A histidine, with a ring that can both pack against hydrocarbon and form hydrogen bonds, sits on a largely helical surface of the bacterial transcriptional activator HxlR. This surface is the target for an 81-residue minibinder. All structures and binding effects described here are computed, and none has been measured.

Target sequence: MEKIEKIEPNLCKIDDGLDTLTGKWKLPILLHIMKNGTMRFSDLTRAIPAITQKMLTKNLRELEEDDLISRFSYPTIPPKVEYSLTEHGKELELIIDALHEWGIKHREHIMKLFENKM

Starting binder sequence: SIRATFDGFKAEEAALPAKYAEILAEHQALAKKVKDNPPKSEEERARAKAELKKLMGQLVENYFKYGKVDDEFREFMRENQ

The two are predicted to dock like this:
Amino acid sequence: MEKIEKIEPNLCKIDDGLDTLTGKWKLPILLHIMKNGTMRFSDLTRAIPAITQKMLTKNLRELEEDDLISRFSYPTIPPKVEYSLTEHGKELELIIDALHEWGIKHREHIMKLFENKM
Amino acid sequence: SIRATFDGFKAEEAALPAKYAEILAEHQALAKKVKDNPPKSEEERARAKAELKKLMGQLVENYFKYGKVDDEFREFMRENQ
Repeated sequence: MEKIEKIEPNLCKIDDGLDTLTGKWKLPILLHIMKNGTMRFSDLTRAIPAITQKMLTKNLRELEEDDLISRFSYPTIPPKVEYSLTEHGKELELIIDALHEWGIKHREHIMKLFENKM
Repeated sequence: SIRATFDGFKAEEAALPAKYAEILAEHQALAKKVKDNPPKSEEERARAKAELKKLMGQLVENYFKYGKVDDEFREFMRENQ
């Protein structure tokens, strides 16, 4: 009766979106760039002190490969490299903001339920 | 006590999102001020850029702190069902 592919194609696209943000560091990196607009590598290391330079390099490359951020290299001395959101990456802002807002409401709801049982 | 611990989480649940909104508003206001009245000297431009970066760092730290508090509250609920 029901075809797996009729349900699964939409679920696969949701899974792809979630996989894109998988890992400890991608969401923090994106959040900082979303609010600041453009950032250098050193700016990100200072903003996220727990990340190593190796991990930051890896995560930035992966975000760039997914076309969520752009890397821009200026021919200055010393060379200046900056990162910003692509138009595709900016589409995530609405989704992330919606999840954050729902998460706040959800926690408040759960707190009310717990308080009523106290 | 269980009630006192719960009230602490309730206070943090109200305070952390409010603090995030406060920092965001400050960042947006400074960004608008810089756009509307561009700093004239390189020193002034550097100072404005540094302050905007500082505020963005505070937003990210608040976001992580909120997540950590949420994890702690979930554990508290499990322990006191």

Each design is compared with the working design, the best binder up to that point, beginning with the starting sequence.

## Design 1: Position 60

When valine 60 in the binder's second helix is changed to tyrosine, predicted affinity moves downward. Neither version can be placed reliably on the target, so contacts cannot explain the loss, although a large phenol may not fit where a small branched side chain does. Val60 stays.

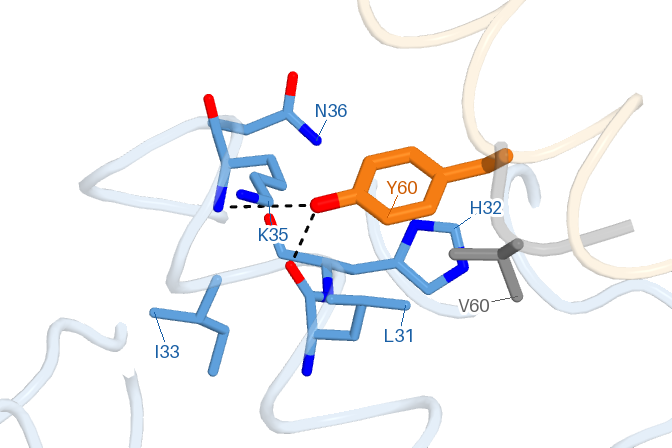
Valine 60 to tyrosine, with the old side chain in gray, the new one in orange, and target residues including Leu31, His32 and Lys35 in blue. Only one of the repeated predictions is pictured each time, with dashes for its possible hydrogen bonds; the text goes by what most predictions agree on, which may be fewer bonds.

## Design 2: Position 70

Changing aspartate 70 to threonine, also in the second helix, seems to hurt modelled binding. The replacement removes a negative charge and introduces a beta-branched side chain, but with both complexes uncertain, the cause remains open. Asp70 is retained.

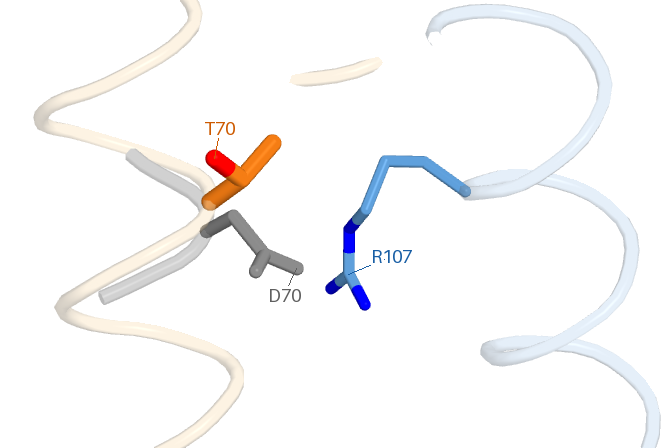
Aspartate 70 to threonine near target Arg107, with the old binder laid onto the new pose.

## Design 3: Position 63

The replacement of tyrosine 63 by phenylalanine is computed to be neutral for binding. This variant does settle into a defined position, with its second-helix Phe63 against target Leu31 and His100. Those contacts bring no clear advantage, however, and the working design keeps tyrosine.

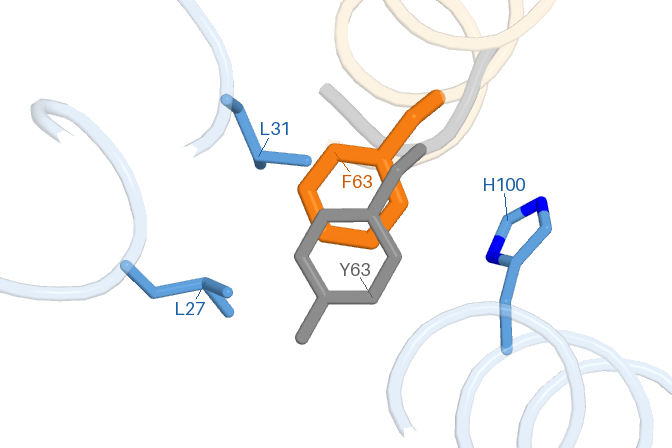
Tyrosine 63 to phenylalanine near target Leu27, Leu31 and His100, with the old binder superposed on the new pose.

## Design 4: Position 56

If methionine 56 in the second helix is changed to threonine, the binder is expected to bind about equally well. Threonine is shorter and more polar, but neither complex is certain enough to show what the side chain touches. The replacement is not adopted.

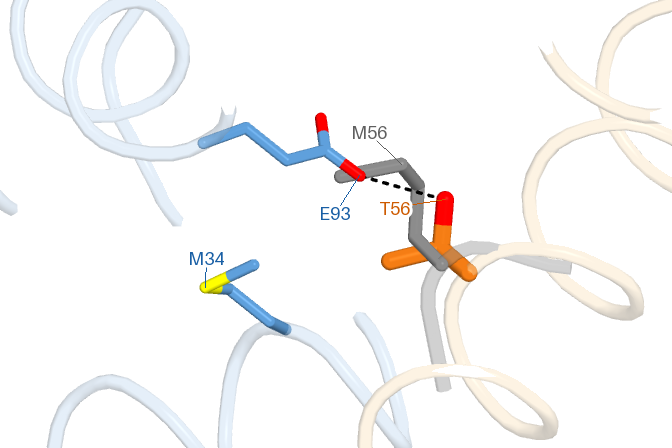
Methionine 56 to threonine near target Met34 and Glu93, with the old binder laid onto the new pose.

## Design 5: Positions 3 and 77

The computed verdict on arginine 3 to methionine together with methionine 77 to valine is reduced binding. One replacement removes a charge from the first helix, and the other shortens a side chain on the second. Without a dependable structure or a separate test of each, the loss cannot be assigned, and both are dropped.

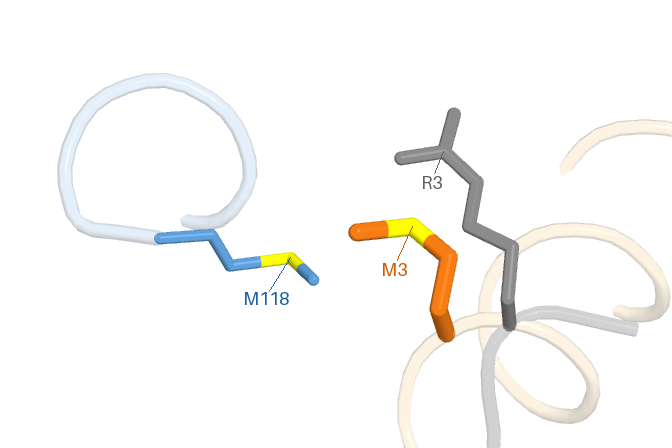
Arginine 3 to methionine near target Met118, with the old binder superposed on the new pose.

## Design 6: Position 53

With the change of lysine 53 to glutamine, predicted affinity rises sharply. A previously uncertain complex becomes well defined, and Gln53, on the binder's second helix, hydrogen-bonds to the backbone of target Met34 and Lys35.

These target residues lie near the end of a helix, where backbone groups often lack partners. A neutral amide plausibly supplies one without bringing another positive charge close to target Lys35. This variant becomes the working design.

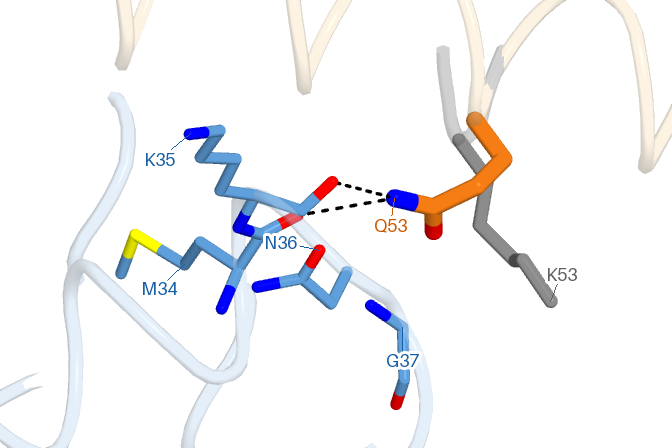
Lysine 53 to glutamine beside target Met34, Lys35, Asn36 and Gly37, with the old binder laid onto the new pose.

## Design 7: Position 6

Changing phenylalanine 6 to tyrosine appears to hurt predicted binding badly. Phe6, on the binder's first helix, nestles among target Met111, Phe114, Glu115 and Met118. Tyrosine keeps these neighbors and adds hydrogen bonds to Glu115 and the Met111 backbone. Among the changes elsewhere, target Arg107 gains a salt bridge with binder Glu13 and loses contact with binder Phe73.

The contacts do not explain so large a loss. One possibility is that stripping water from the hydroxyl in this mostly nonpolar patch costs more than the new bonds repay. Phe6 stays.

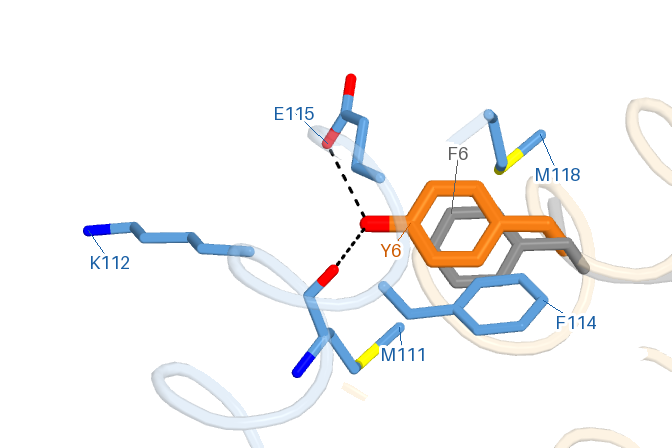
Phenylalanine 6 to tyrosine among target Met111, Phe114, Glu115 and Met118.

## Design 8: Position 63

The next variant, tyrosine 63 to glutamate, is predicted to be strongly destabilizing for binding. In the working design the ring rests against target Leu31 and His100, whereas the glutamate variant has no reliable placement. The likely cause is the exchange of a broad packing surface for a charge that prefers water. The replacement is discarded.

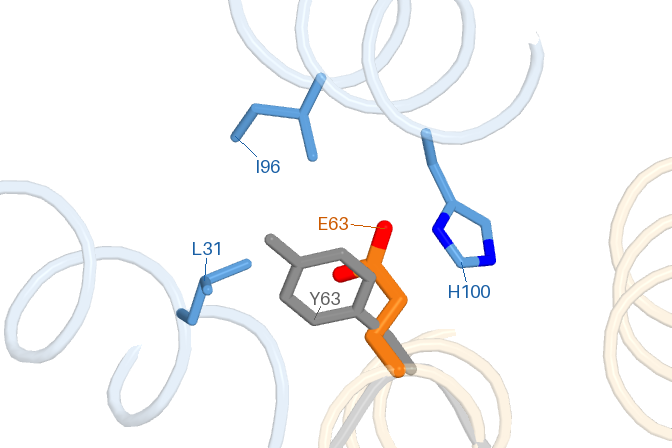
Tyrosine 63 to glutamate near target Leu31, Ile96 and His100, with the variant laid onto the earlier pose.

## Design 9: Positions 6 and 10

If phenylalanine 6 is changed to arginine and lysine 10 to isoleucine, the binder is expected to bind far worse. Beforehand, Phe6 occupies the patch around target Met111 and Phe114, while Lys10, one turn along, forms a salt bridge with target Glu115. Afterward, the complex is no longer well defined. A charge in a nonpolar patch, a lost ion pair or both could be responsible, and neither replacement is kept.

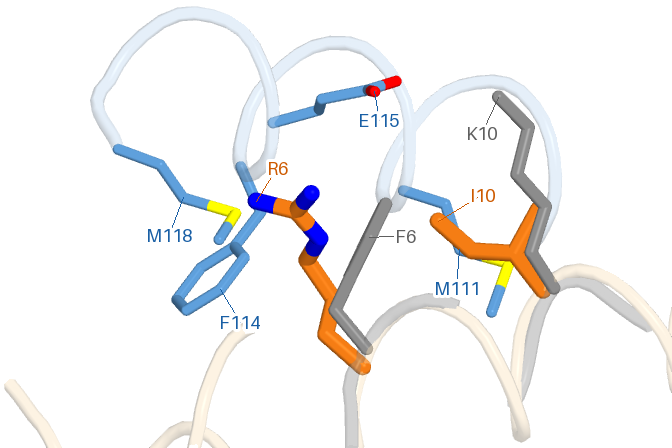
Phenylalanine 6 to arginine and lysine 10 to isoleucine near target Met111, Phe114, Glu115 and Met118, with the variant superposed on the earlier pose.

## Design 10: Position 56

The prediction for methionine 56 to arginine is improved binding. Met56 lies against target Met34 and Glu93. Arginine gives up the Met34 contact but still touches Glu93, and it forms salt bridges with both Glu93 and Asp97. Nearby, target Asp97 switches its hydrogen bond from binder Tyr20 to binder Tyr63.

The two acids are one helical turn apart, and the gain probably comes from a long, positively charged side chain reaching both. Threonine, which made no difference in the starting sequence, offers no such pairing. Arg56 joins Gln53 in the working design.

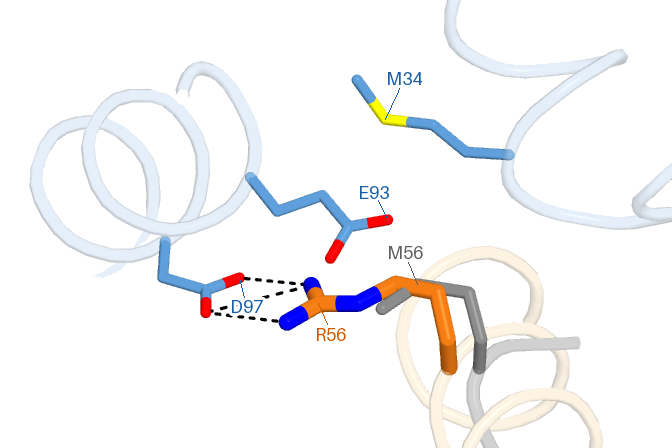
Methionine 56 to arginine beside target Met34, Glu93 and Asp97.

## Design 11: Position 77

Under the change of methionine 77 to isoleucine, computed affinity hardly moves. Met77, near the end of the second helix, touches target Ile110 and Phe114. Isoleucine reaches only Phe114, which also picks up a contact with binder Asn80. Either hydrophobic side chain seems adequate here, and methionine remains.

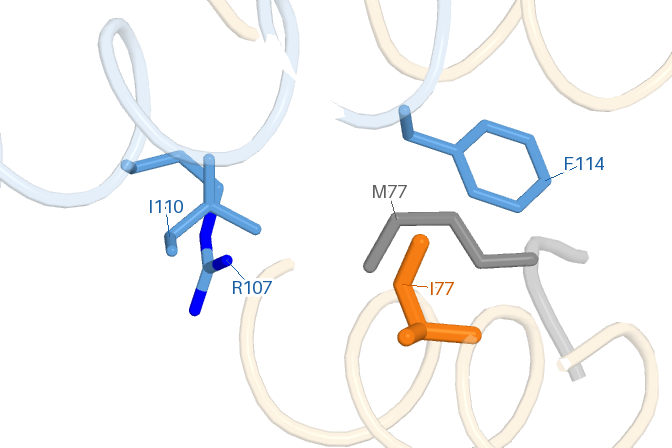
Methionine 77 to isoleucine near target Arg107, Ile110 and Phe114.

## Design 12: Positions 9 and 20

Changing phenylalanine 9 to arginine along with tyrosine 20 to phenylalanine, both in the first helix, seems to do great harm to modelled binding. Phe9 only grazes target Met111, but Tyr20 lies against target His100 and Glu101 and hydrogen-bonds to Glu101 and the Asp97 backbone.

In the variant the binder shifts, neither new residue holds a lasting contact, and binder Arg3 and Glu13 part from target Met118 and Met111, respectively. The missing hydroxyl is a plausible cause, but the new charge at position 9 could matter as well. Both replacements are set aside.

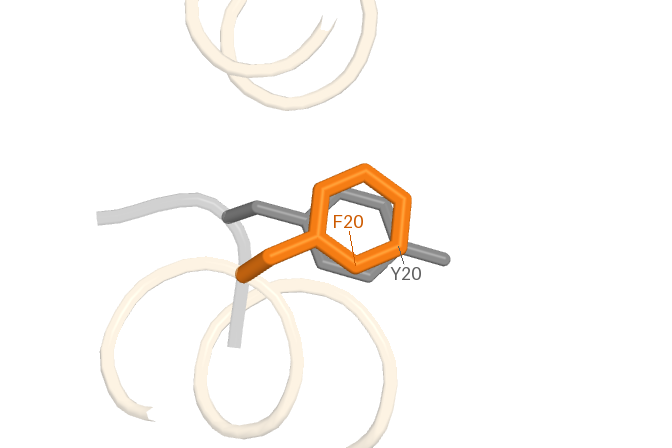
Tyrosine 20 to phenylalanine, with the old binder laid onto the new pose and no target residue near enough to draw.

## Design 13: Position 13

The variant with glutamate 13 changed to tryptophan is predicted to be neutral for binding. From the first helix, Glu13 touches only target Met111. The indole also reaches Ile104, Arg107 and Glu108, hydrogen-bonding to the last, while binder Pro17 loses its contact with target Ile104. The larger footprint may partly displace existing packing, so more contact need not mean a better design. Tryptophan is not carried forward.

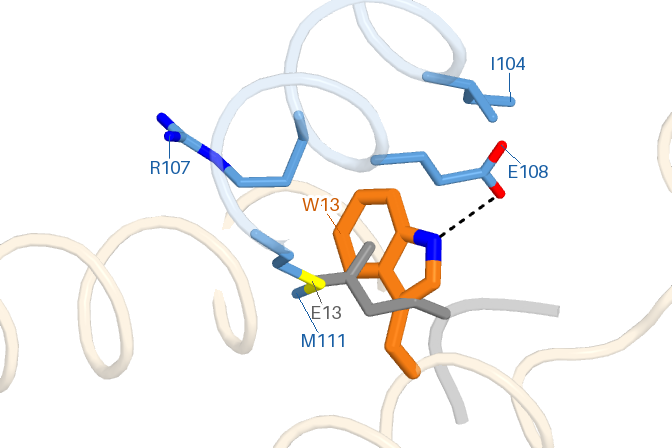
Glutamate 13 to tryptophan among target Ile104, Arg107, Glu108 and Met111.

## Design 14: Position 3

If arginine 3 is changed to lysine, the binder is predicted to bind about as well as before. Arg3 forms a salt bridge with target Glu115 and touches Met118, while lysine makes no persistent contact. These interactions at the tip of the first helix evidently add little, perhaps because they are exposed to water. Arg3 stays.

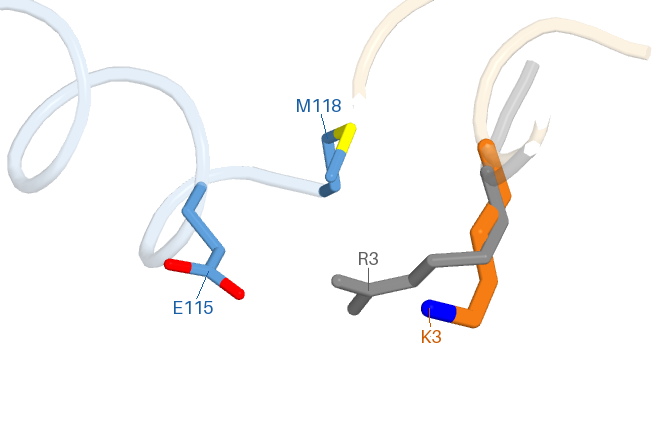
Arginine 3 to lysine near target Glu115 and Met118.

## Design 15: Positions 13 and 63

The modelled verdict on glutamate 13 to leucine combined with tyrosine 63 to methionine is improved binding. Leu13 touches target Met111 as glutamate did, but offers it a nonpolar partner. Met63 keeps the tyrosine's contacts with target Ile96 and His100 while giving up Leu31 and the hydrogen bond to Asp97, which now bonds to binder Tyr20 again.

Better hydrophobic matching at position 13 or a more adaptable fit at position 63 could account for the gain, but neither replacement is tested alone. Both enter the working design.

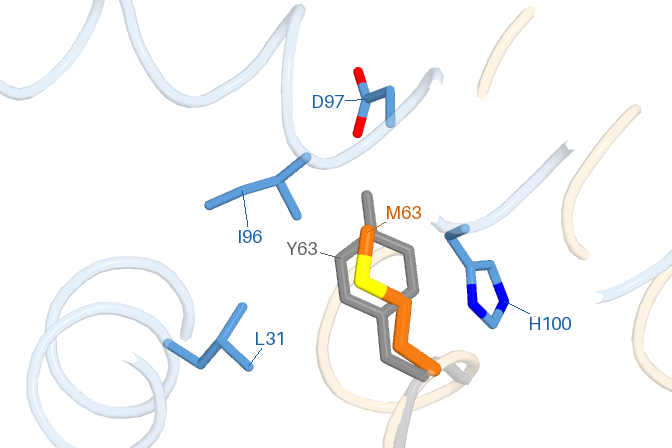
Tyrosine 63 to methionine among target Leu31, Ile96, Asp97 and His100.

## Design 16: Position 74

With arginine 74 changed to lysine, predicted affinity stays about level. Either side chain reaches from the second helix to lie against target Arg107, placing two positive charges close together. The replacement preserves both the packing and the presumed repulsion, which may be why so little changes. Arg74 is retained.

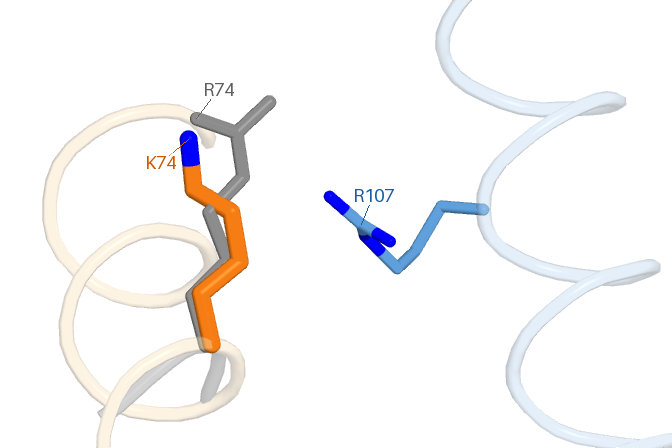
Arginine 74 to lysine beside target Arg107.

## Design 17: Positions 3 and 60

Changing arginine 3 to phenylalanine and valine 60 to alanine appears to hurt computed binding. Phe3 still touches target Met118 but loses the salt bridge to Glu115. Val60 fits against target Leu31, Met34 and Lys35, of which alanine reaches only Lys35.

Because the Arg3 contacts seemed dispensable in design 14, reduced packing at position 60 is the likelier cause, though the pair does not isolate it. Neither replacement is kept.

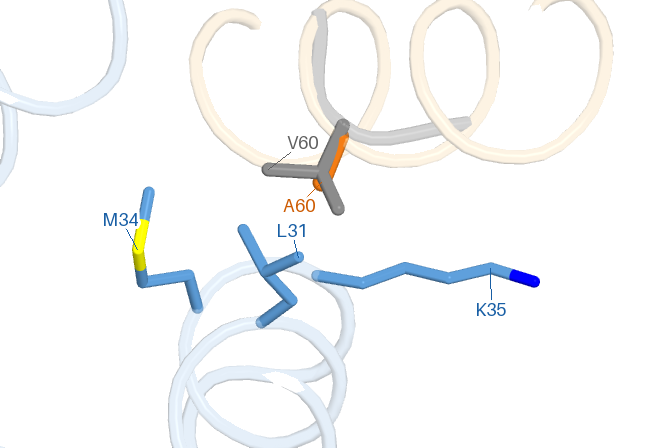
Valine 60 to alanine beside target Leu31, Met34 and Lys35.

## Design 18: Positions 20 and 63

The pairing of tyrosine 20 to lysine with methionine 63 to histidine is computed to destabilize binding. Lys20 forms salt bridges with target Asp97 and Glu101 but lacks the ring that lay against His100 and Glu101. His63 still meets target His100, exchanging Ile96 for Asp97.

Elsewhere, binder Arg56 loses its salt bridge to target Asp97, and binder Val60 separates from target Leu31. The new ion pairs may compete with an existing one while sacrificing nonpolar packing, although the two replacements cannot be judged separately. The working design is unchanged.

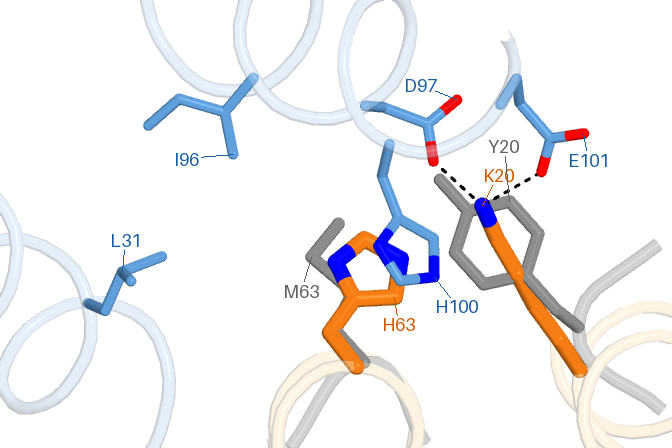
Tyrosine 20 to lysine and methionine 63 to histidine near target Leu31, Ile96, Asp97, His100 and Glu101.

## The final design and the target's preferences

The best binder overall is design 15, which carries Leu13, Gln53, Arg56 and Met63. Its interface is modelled with confidence, and it is predicted to bind far better than the starting sequence.

Final binder sequence: SIRATFDGFKAELAALPAKYAEILAEHQALAKKVKDNPPKSEEERARAKAELQKLRGQLVENMFKYGKVDDEFREFMRENQ

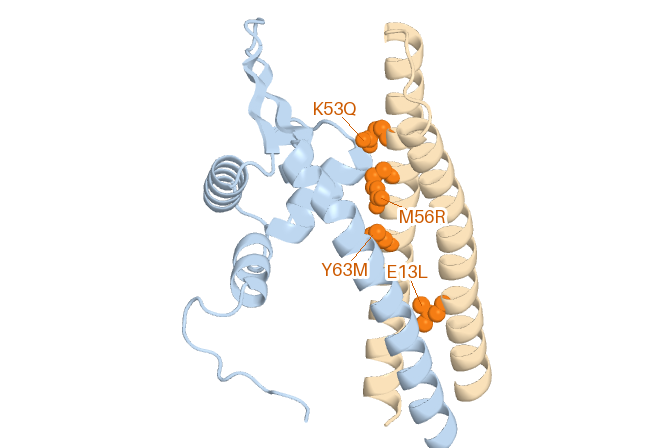
The whole final complex, with the target in pale blue, the binder in pale orange and the side chains that differ from the start as orange spheres.

At one end of the site, the predictions favor two specific polar residues on the binder: a neutral amide at position 53 for the backbone of target Met34 and Lys35, and an arginine at position 56 for target Glu93 and Asp97. Beside them, a medium-sized hydrophobe such as valine at position 60 suits target Leu31 and Met34.

Around target His100, the favored binder has tyrosine at position 20 and an uncharged, largely nonpolar side chain at position 63. Farther along, it presents Asp70 to target Arg107, Lys10 to target Glu115, and the hydrophobic Phe6, Leu13 and Met77 to the patch around target Met111 and Phe114. The preferences for Lys10, Leu13, Tyr20 and Met63 rest on paired replacements and are less certain. Positions 3, 74 and 77 tolerate conservative changes.

The predictions disfavor a hydroxyl on the ring at position 6, a negative charge at position 63 and, at least in the starting sequence, tyrosine at position 60 or threonine at position 70. Overall, they favor keeping nonpolar packing intact and adding hydrogen bonds or salt bridges where the target offers an accessible partner.